# An antibody Fv against a Paraburkholderia DUF7079 protein

A helical leucine stood out at this site, with antibody side chains from both chains gathered around it. It belonged to the target, a DUF7079 domain-containing protein from Paraburkholderia.

Target sequence: MLKPDEVERRLPVWVALSELFLDTEFDEIACRYVAERLRCSGFGLQELEDILRDEVAPAFLPNLLVAGEWSGWSPEAVRDIVLGHLDKQSARARLPVILRREWRQRTMEPVARDWEKVKATLISSASS

Starting Fv: VH: QVQLVQSGAEVKKPGSSVKVSCEASGVTLNEDAISWVRQAPGQGLEWMGGIFAYYFMINYAQKFQGRVTITADGLTSTVYMELSRLRSEDTAVYFCARIKQPEKRKKGMDIIWGQGTMVTVSA VL: DIQMTQSPSSLSASVGDRVTITCRASQSGGIKVNWYQQKPGKAPSLLIFSNSYLQSGVPSRFSGSGSGTDFTLTISSLQPEDFATYYCQQMFNFRWTFGQGTKVEIK

The two are predicted to dock like this:
């Protein structure tokens, strides 16, 4: 269970990553916006990927059943969505290793291509 | 043409259990979410729980936690809802509903309902 | 679970009237609301999804609005086929809750 100050530290990252789950084009402008928010977060690239894979993607999958989400979520909504997932995460930790690997792959599928674009942008920004 | 076909009407005694089936023809269960909703005569809609098998996800409404069990058989594309310790107030029509997993750039909500299963609980 | 309080529980209206139905969620944050129409003996039929988006094939006299905890379905000019029961529904975290329903009757 995350402490309140760790929630506050992660919240901007959660908000930025939630943009990957909108039913809109993820064009270069959107990508640079997300990458900049992540660059300023203080988390390393692997930490950001772990947060996406384990905290954000699985939390937003239940909300993918609301097709046509175009306006995004408020920071308060994002907090509630992610914390709700984290409260239930222990049930999935009981899955056999093979099923946990499959679950992690499946949760990333909707955003994998766009995430690779964001990662590339983060790497490019770091070198400049 | 996707259809959800539910099992037939049942009459049950208080204290027993009922298991209602929902068979999806023309789709695979592991790509869609299935919810169970009931409606007592003259009353509103009440969500009981749902399963999103592709993501290993089963949720139950708090009111039914401990009495309802939802399971899926991927080989027969069938989802089951079992309600235990039946009471007269459990008399209702029980619906399953399928929500197709949205594609990221597709708009609209794709939901279909089963025909409903009447469950009557009487002494 | 998130509770959805719908009002009014019933109303009487004439063809051509503007009808407004409201729904309030017990918490804010992340709430997206769908609106359904149900006629006797039938399964619910989706009208509005994600607060304000009109489902394909639904007449434009139906509209939805709202955010936070307060949501509204509006029928701009009631037609004879619109006499039915209406439900709001939220889907947050793949946990559904329906409002109690609003029966719209002919005056």
């Amino acid at each position: 269970m995350l402490k309140p100050d760790e929630v506050e530290r992660r919240l901007p990252v959660w908000v930025a990553l939630s943009e990957l789950f909108l039913d809109t084009e993820f064009d270069e402008i959107a990508c640079r916006y997300v990458a900049e928010r992540l660059r300023c977060s203080g988390f390393g690239l692997q930490e950001l990927e772990d947060i996406l894979r384990d905290e954000v993607a699985p939390a937003f999958l239940p909300n993918l059943l609301v097709a046509g989400e175009w306006s995004g979520w408020s920071p308060e909504a994002v907090r509630d969505i992610v914390l709700g997932h984290l409260d239930k995460q222990s049930a999935r930790a009981r899955l056999p290793v093979i099923l946990r690997r499959e679950w992690r792959q499946r949760t990333m599928e909707p955003v994998a291509r766009d995430w690779e674009k964001v990662k590339a942008t983060l790497i490019s920004s770091a070198s400049s | 043409q996707v259809q959800l076909v539910q099992s037939g009407a049942e009459v049950k005694k208080p204290g027993s259990s009922v298991k209602v089936s929902c068979e999806a023809s023309g789709v695979t269960l592991n790509e869609d979410a299935i919810s169970w909703v009931r409606q007592a005569p003259g009353q509103g809609l009440e969500w009981m729980g749902g399963i999103f098998a592709y993501y290993f996800m089963i949720n139950y409404a708090q009111k039914f936690q401990g009495r309802v069990t939802i399971t899926a058989d991927g080989l027969t594309s069938t989802v089951y809802m079992e309600l235990s310790r039946l009471r007269s107030e459990d008399t209702a029509v029980y619906f399953c509903a399928r929500i197709k997993q949205p594609e990221k750039r597709k708009k609209g909500m794709d939901i279909i309902w089963g025909q409903g299963t009447m469950v009557t609980v009487s002494a | 679970d998130i509770q959805m309080t719908q009002s009014p529980s019933s109303l009487s209206a004439s063809v051509g009237d503007r009808v407004t139905i409201t729904c309030r969620a017990s918490q804010s944050g992340g709430i997206k609301v769908n609106w359904y129409q149900q006629k006797p003996g039938k399964a619910p039929s989706l009208l509005i999804f994600s607060n304000s988006y009109l489902q394909s094939g639904v007449p434009s006299r139906f509209s939805g609005s709202g955010s936070g905890t307060d949501f509204t379905l509006t029928i701009s000019s009631l037609q004879p086929e619109d006499f039915a029961t209406y439900y709001c529904q939220q889907m947050f975290n793949f946990r559904w809750t329906f409002g109690q329903g609003t029966k719209v009757e002919i005056k």

Numbering is sequential along each chain. Structures and outcomes alike were computed rather than measured, so every statement about binding is a prediction.

That leucine, target L65, initially lay against heavy-chain A33, F52 and P102 and light-chain F94. Heavy-chain CDR-H2 covered the helical surface around target W103 and R106, CDR-H3 reached toward D23, E25 and D114, and the light chain met the V66–W70 loop. Each variant was built on the current lead and compared with it.

## Heavy-chain P102E and K106S

When heavy-chain P102E and K106S were modeled, the complex was destabilized. P102 had rested against target L64 and L65, while K106 had only grazed D23. The variant could not be placed reliably, so its contacts were unknown. A carboxylate beside leucines may have been costly, but the starting design remained the lead.

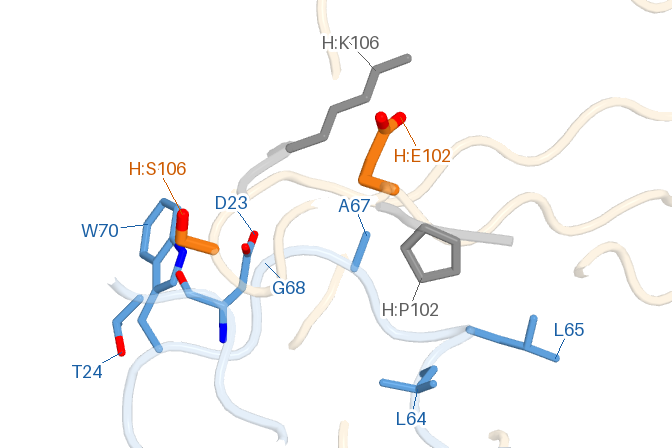
Heavy-chain P102E and K106S overlaid on the earlier pose near target D23, L64 and L65, with old side chains gray, new ones orange and target residues blue. Each close-up shows one of several predicted models, with close polar atoms joined by dashes; only those that persist from model to model count as bonds in the text.

## Heavy-chain Q101K and light-chain K32R

The variant with heavy-chain Q101K and light-chain K32R gained predicted affinity. Q101 had lacked a steady partner, whereas lysine formed a salt bridge with target D23 and lay against L65. Light-chain R32 exchanged the old contacts with V66 and E69 for G68 and W70. The new charge pair plausibly helped, although heavy-chain P102 left the leucines. Both replacements were carried forward.

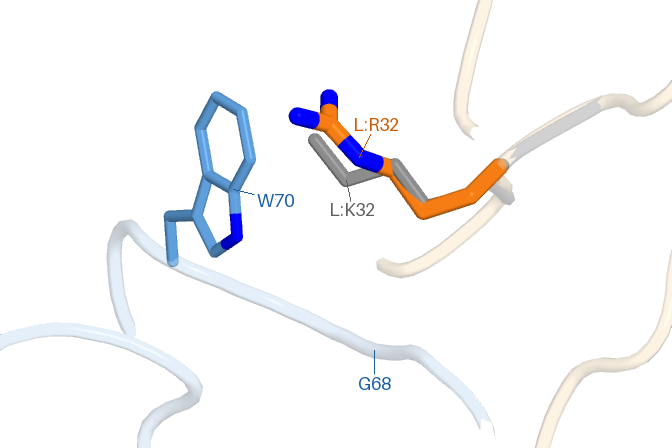
Light-chain K32R beside target G68 and W70, with the old binder overlaid on the new pose.

## Heavy-chain R105S and light-chain R32Y

With heavy-chain R105S and light-chain R32Y, the modeled association seemed to deteriorate. In the current lead, R105 hydrogen-bonded to the backbone of target L20, L22 and T24 and paired with D114. Serine, short and neutral, merely brushed the D23–E25 stretch. Light-chain Y32 met E69 instead of G68 and W70. Neither replacement was kept.

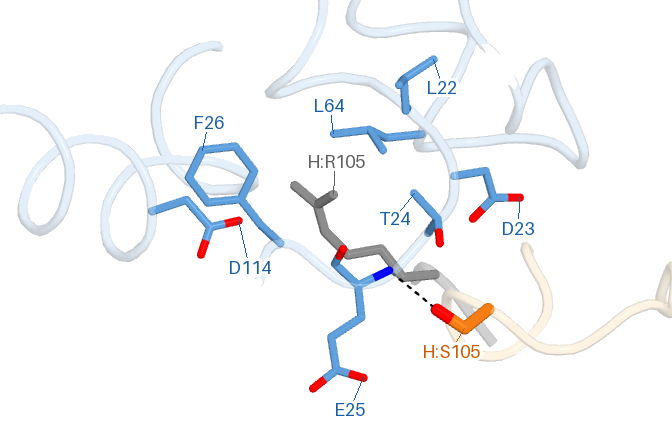
Heavy-chain R105S beside target L22–F26, L64 and D114.

## Heavy-chain M57I and K104R

When heavy-chain M57I and K104R were modeled, the complex was stabilized. Isoleucine retained methionine's contact with target P62 and added L61. R104 gave up lysine's salt bridge with D114 and settled against L65 and P110. Light-chain F92 also reached W73, while heavy-chain F52 and light-chain F94 reached V66. Broader nonpolar contact may have outweighed the lost charge pair, and this became the current lead.

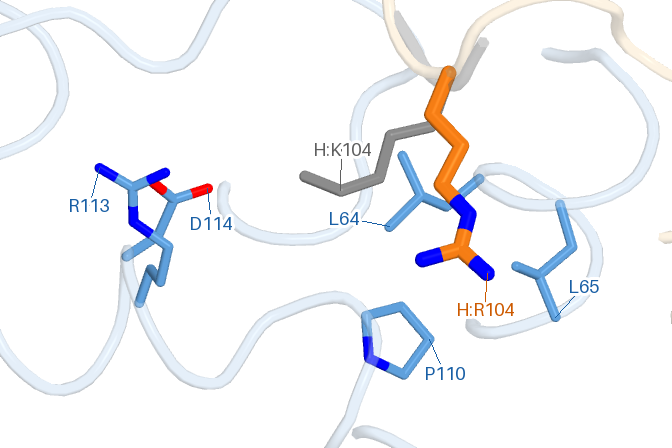
Heavy-chain K104R among target L64, L65, P110, R113 and D114.

## Heavy-chain F52I and light-chain M91Y

The variant with heavy-chain F52I and light-chain M91Y gained computed affinity. I52 still met target L65 but no longer V66, and Y91 lay against A67 as methionine had. Elsewhere, contacts with L65, E69 and W73 disappeared, so the contacts did not explain the gain. Both replacements joined the lead.

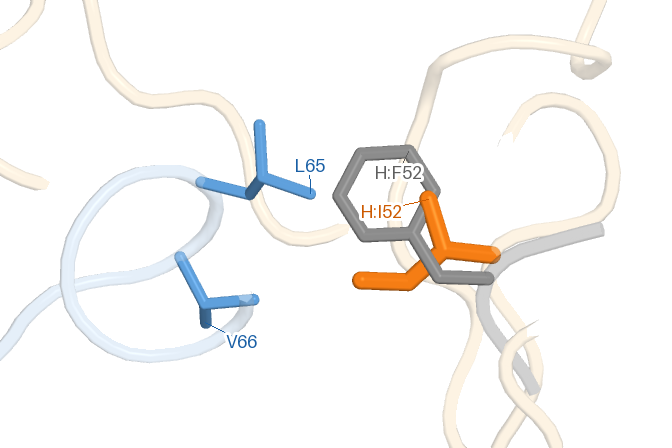
Heavy-chain F52I beside target L65 and V66.

## Heavy-chain Y55F and R105G

With heavy-chain Y55F and R105G, the predicted association seemed to weaken. F55 preserved tyrosine's contacts with target L61, L65, R106 and P110. Glycine retained only the main-chain hydrogen bond to D23, and heavy-chain K106 lost its salt bridge with E25. Heavy-chain R104 took over bonding to the L20 and L22 backbone, apparently without making up for the missing side chain. The lead was unchanged.

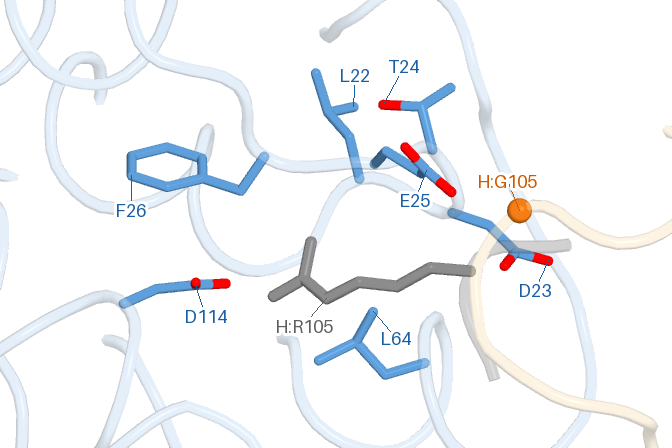
Heavy-chain R105G beside target L22–F26, L64 and D114.

## Heavy-chain R104L and R105L

When heavy-chain R104L and R105L were modeled, the complex became less stable. R104 had been only lightly engaged, but R105 had tied the target's L20–T24 backbone to D114. Neither leucine found a lasting partner, and the bridge from heavy-chain K106 to E25 vanished. Nonpolar side chains probably had little to offer these carbonyls and acids, and both were discarded.

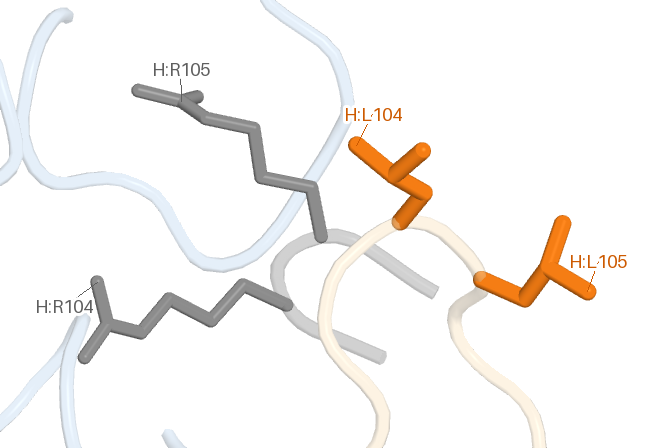
Heavy-chain R104L and R105L, with the old binder overlaid on the new pose and no target residue near enough to draw.

## Heavy-chain I58Q and R105W

The variant with heavy-chain I58Q and R105W lost predicted affinity. Position 58 made no consistent target contact with either side chain. Tryptophan leaned on target T24 but reproduced none of arginine's polar bonds, and heavy-chain K106 again lost E25. Bulk seemed a poor substitute for charge, despite light-chain F92 regaining W73. The current lead stood.

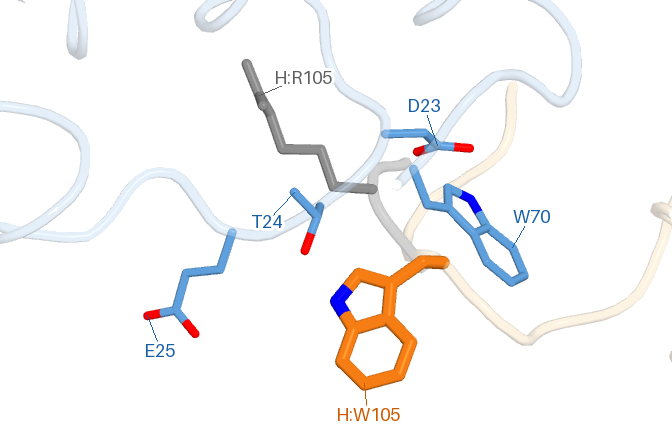
Heavy-chain R105W near target D23, T24, E25 and W70, with the old binder overlaid on the new pose.

## Heavy-chain R104K and light-chain R32K

With heavy-chain R104K and light-chain R32K, the computed association seemed to deteriorate. K104 lost arginine's faint contacts with target L64, L65 and P110. In the current lead, light-chain R32 paired with E69 and lay against W70, whereas lysine only skimmed E69 and S71. Charge was conserved, suggesting that arginine's reach or flat guanidinium mattered at one or both positions. Both arginines stayed.

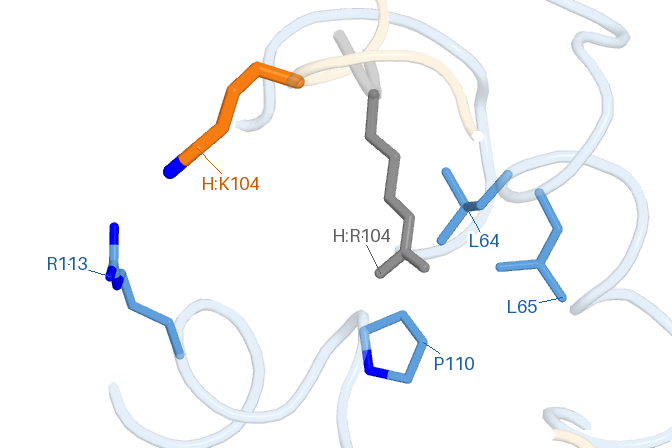
Heavy-chain R104K near target L64, L65, P110 and R113.

## Heavy-chain A33I

When heavy-chain A33I was modeled, the complex was stabilized. Alanine had scarcely reached target V66, whereas isoleucine sat against L65. Heavy-chain E31 also gained L65, I52 gained P62, and Y55 made a main-chain hydrogen bond to W103, though contacts with A59, V66 and W70 were lost elsewhere. This lone replacement earned the credit, probably by filling space beside the leucine, and it was carried forward.

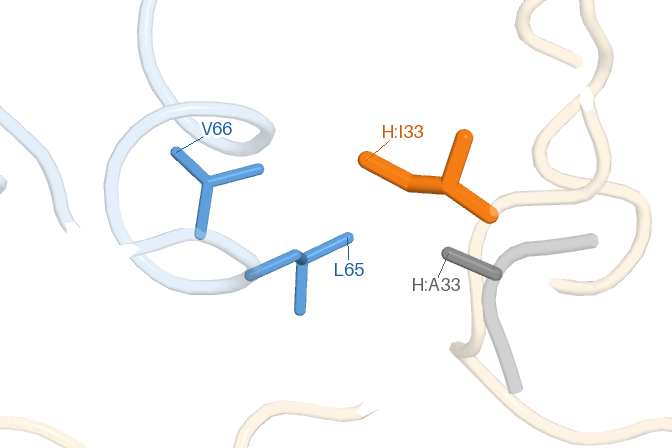
Heavy-chain A33I beside target L65 and V66.

## Heavy-chain K106L and light-chain F94I

The variant with heavy-chain K106L and light-chain F94I suffered a large loss of predicted affinity. Leucine could not maintain the salt bridge with target E25, and I94 only grazed P62, where phenylalanine had made firm contact. Heavy-chain R105 also lost its bonds to the L22 and T24 backbone. Disturbing polar and nonpolar contacts together may explain the size of the drop. Neither replacement was retained.

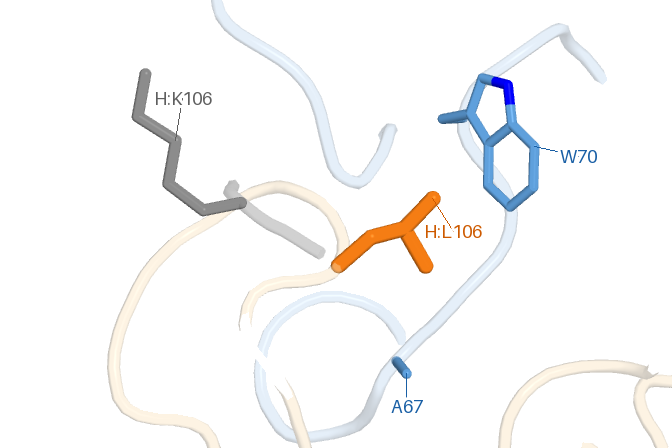
Heavy-chain K106L near target A67 and W70, with the old binder overlaid on the new pose.

## Heavy-chain R105K

With heavy-chain R105K, the modeled association seemed to hold. Lysine kept the salt bridge with target D114, the hydrogen bonds to L20 and D23, and the contacts with T24 and L64, losing the bonds to the L22 and T24 backbone. A long, positive side chain therefore appeared sufficient. With no clear gain, the lead kept arginine.

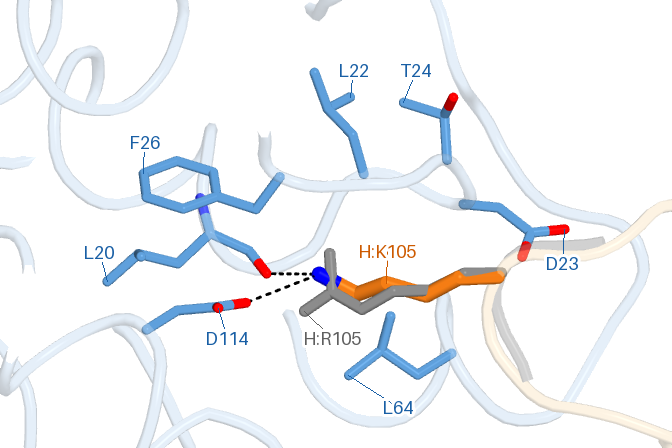
Heavy-chain R105K among target L20, L22, D23, T24, L64 and D114.

## Heavy-chain Y54D and Y55F

When heavy-chain Y54D and Y55F were modeled, the complex was destabilized. Y54 had lain against target R106 and hydrogen-bonded to it and to E109, and aspartate replaced all this with a salt bridge to R106. F55 retained most of tyrosine's contacts but lost L65 and T107. The new charge pair apparently did not repay these losses, so both tyrosines stayed.

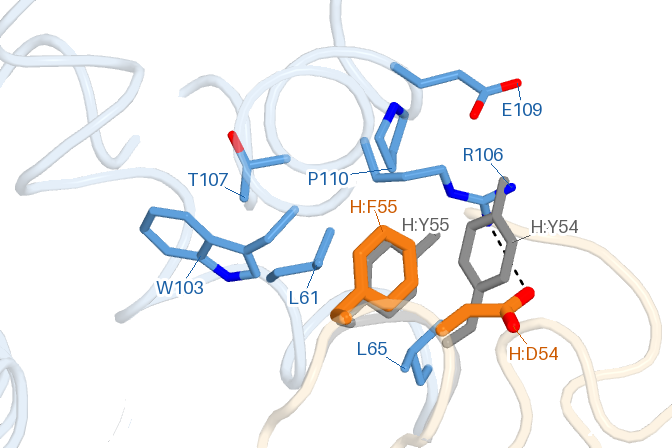
Heavy-chain Y54D and Y55F near target L61, L65, W103, R106, T107, E109 and P110.

## Heavy-chain I33W and Y54W

The variant with heavy-chain I33W and Y54W lost computed affinity. W33 gave up target L65 and only brushed P62, perhaps because the indole was too large for the space. W54 preserved the contacts with R106 but, lacking tyrosine's hydroxyl, lost the bond to E109. The lead did not change.

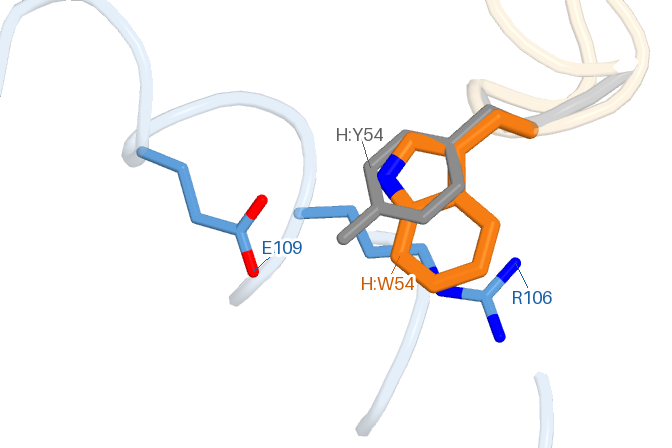
Heavy-chain Y54W beside target R106 and E109.

## Heavy-chain G108K

With heavy-chain G108K, the predicted association seemed to deteriorate sharply. Glycine had been marginally in contact with target V66 and A67, and lysine just reached A67. Heavy-chain I52 and I57 lost P62 and E31 lost L65, while P102 gained L65 and V66 and I99 gained V66. These shifts suggested that CDR-H3 needed glycine's small size or flexibility, so it was retained.

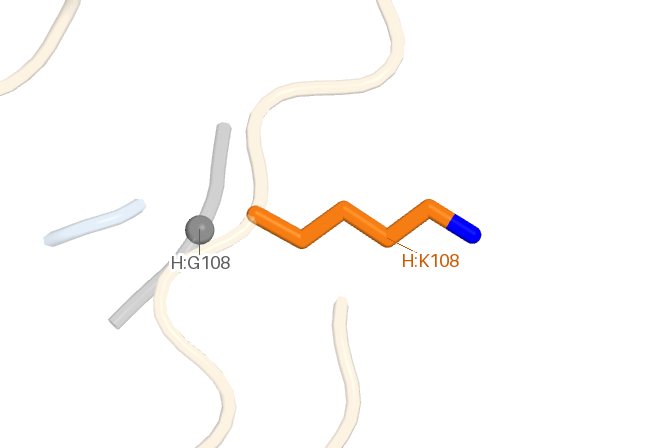
Heavy-chain G108K, with no target residue close enough to draw.

## The final design and what the target wants

The best design combined heavy-chain A33I, F52I, M57I, Q101K and K104R with light-chain K32R and M91Y. It was predicted to bind far better than the starting Fv, with a confidently modeled interface.

Final Fv: VH: QVQLVQSGAEVKKPGSSVKVSCEASGVTLNEDIISWVRQAPGQGLEWMGGIIAYYFIINYAQKFQGRVTITADGLTSTVYMELSRLRSEDTAVYFCARIKKPERRKKGMDIIWGQGTMVTVSA VL: DIQMTQSPSSLSASVGDRVTITCRASQSGGIRVNWYQQKPGKAPSLLIFSNSYLQSGVPSRFSGSGSGTDFTLTISSLQPEDFATYYCQQYFNFRWTFGQGTKVEIK

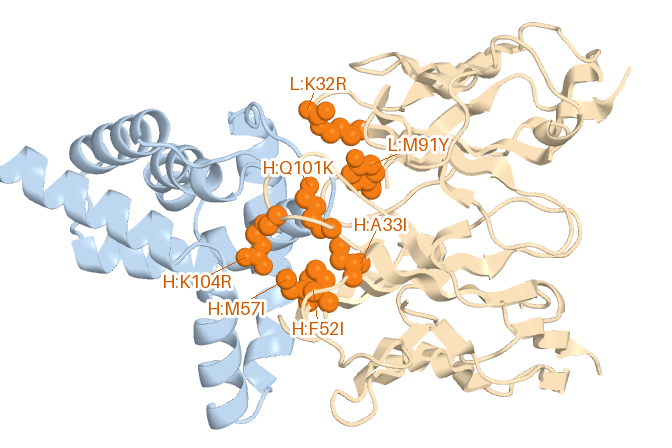
The final complex, with the target pale blue, the binder pale orange and side chains differing from the start shown as orange spheres.

The predictions favored a snug nonpolar surface around target P62 and L65, supplied by isoleucines at heavy-chain 33, 52 and 57 and by light-chain F94. Of these, only position 33 was tested alone. Heavy-chain Y54 and Y55 suited the R106 helix, offering rings for packing and, at 54, a hydroxyl for E109. Along the target's V66–W70 loop, the models favored light-chain Y91 against V66 and A67, and R32 against E69 and W70.

On the acidic side, the predictions favored long, positive heavy-chain residues: K101 for target D23, K106 for E25, and arginine or lysine at 105 for D114 and the nearby loop backbone. Heavy-chain R104 accompanied them, lying against L64 and P110.

The clearest thing to avoid was lysine in place of heavy-chain G108. Variants with a neutral residue at heavy-chain 105 or 106, glutamate at 102, tryptophan at 33, or either CDR-H2 tyrosine replaced were also predicted to bind less well, although each carried a second replacement that could share the blame.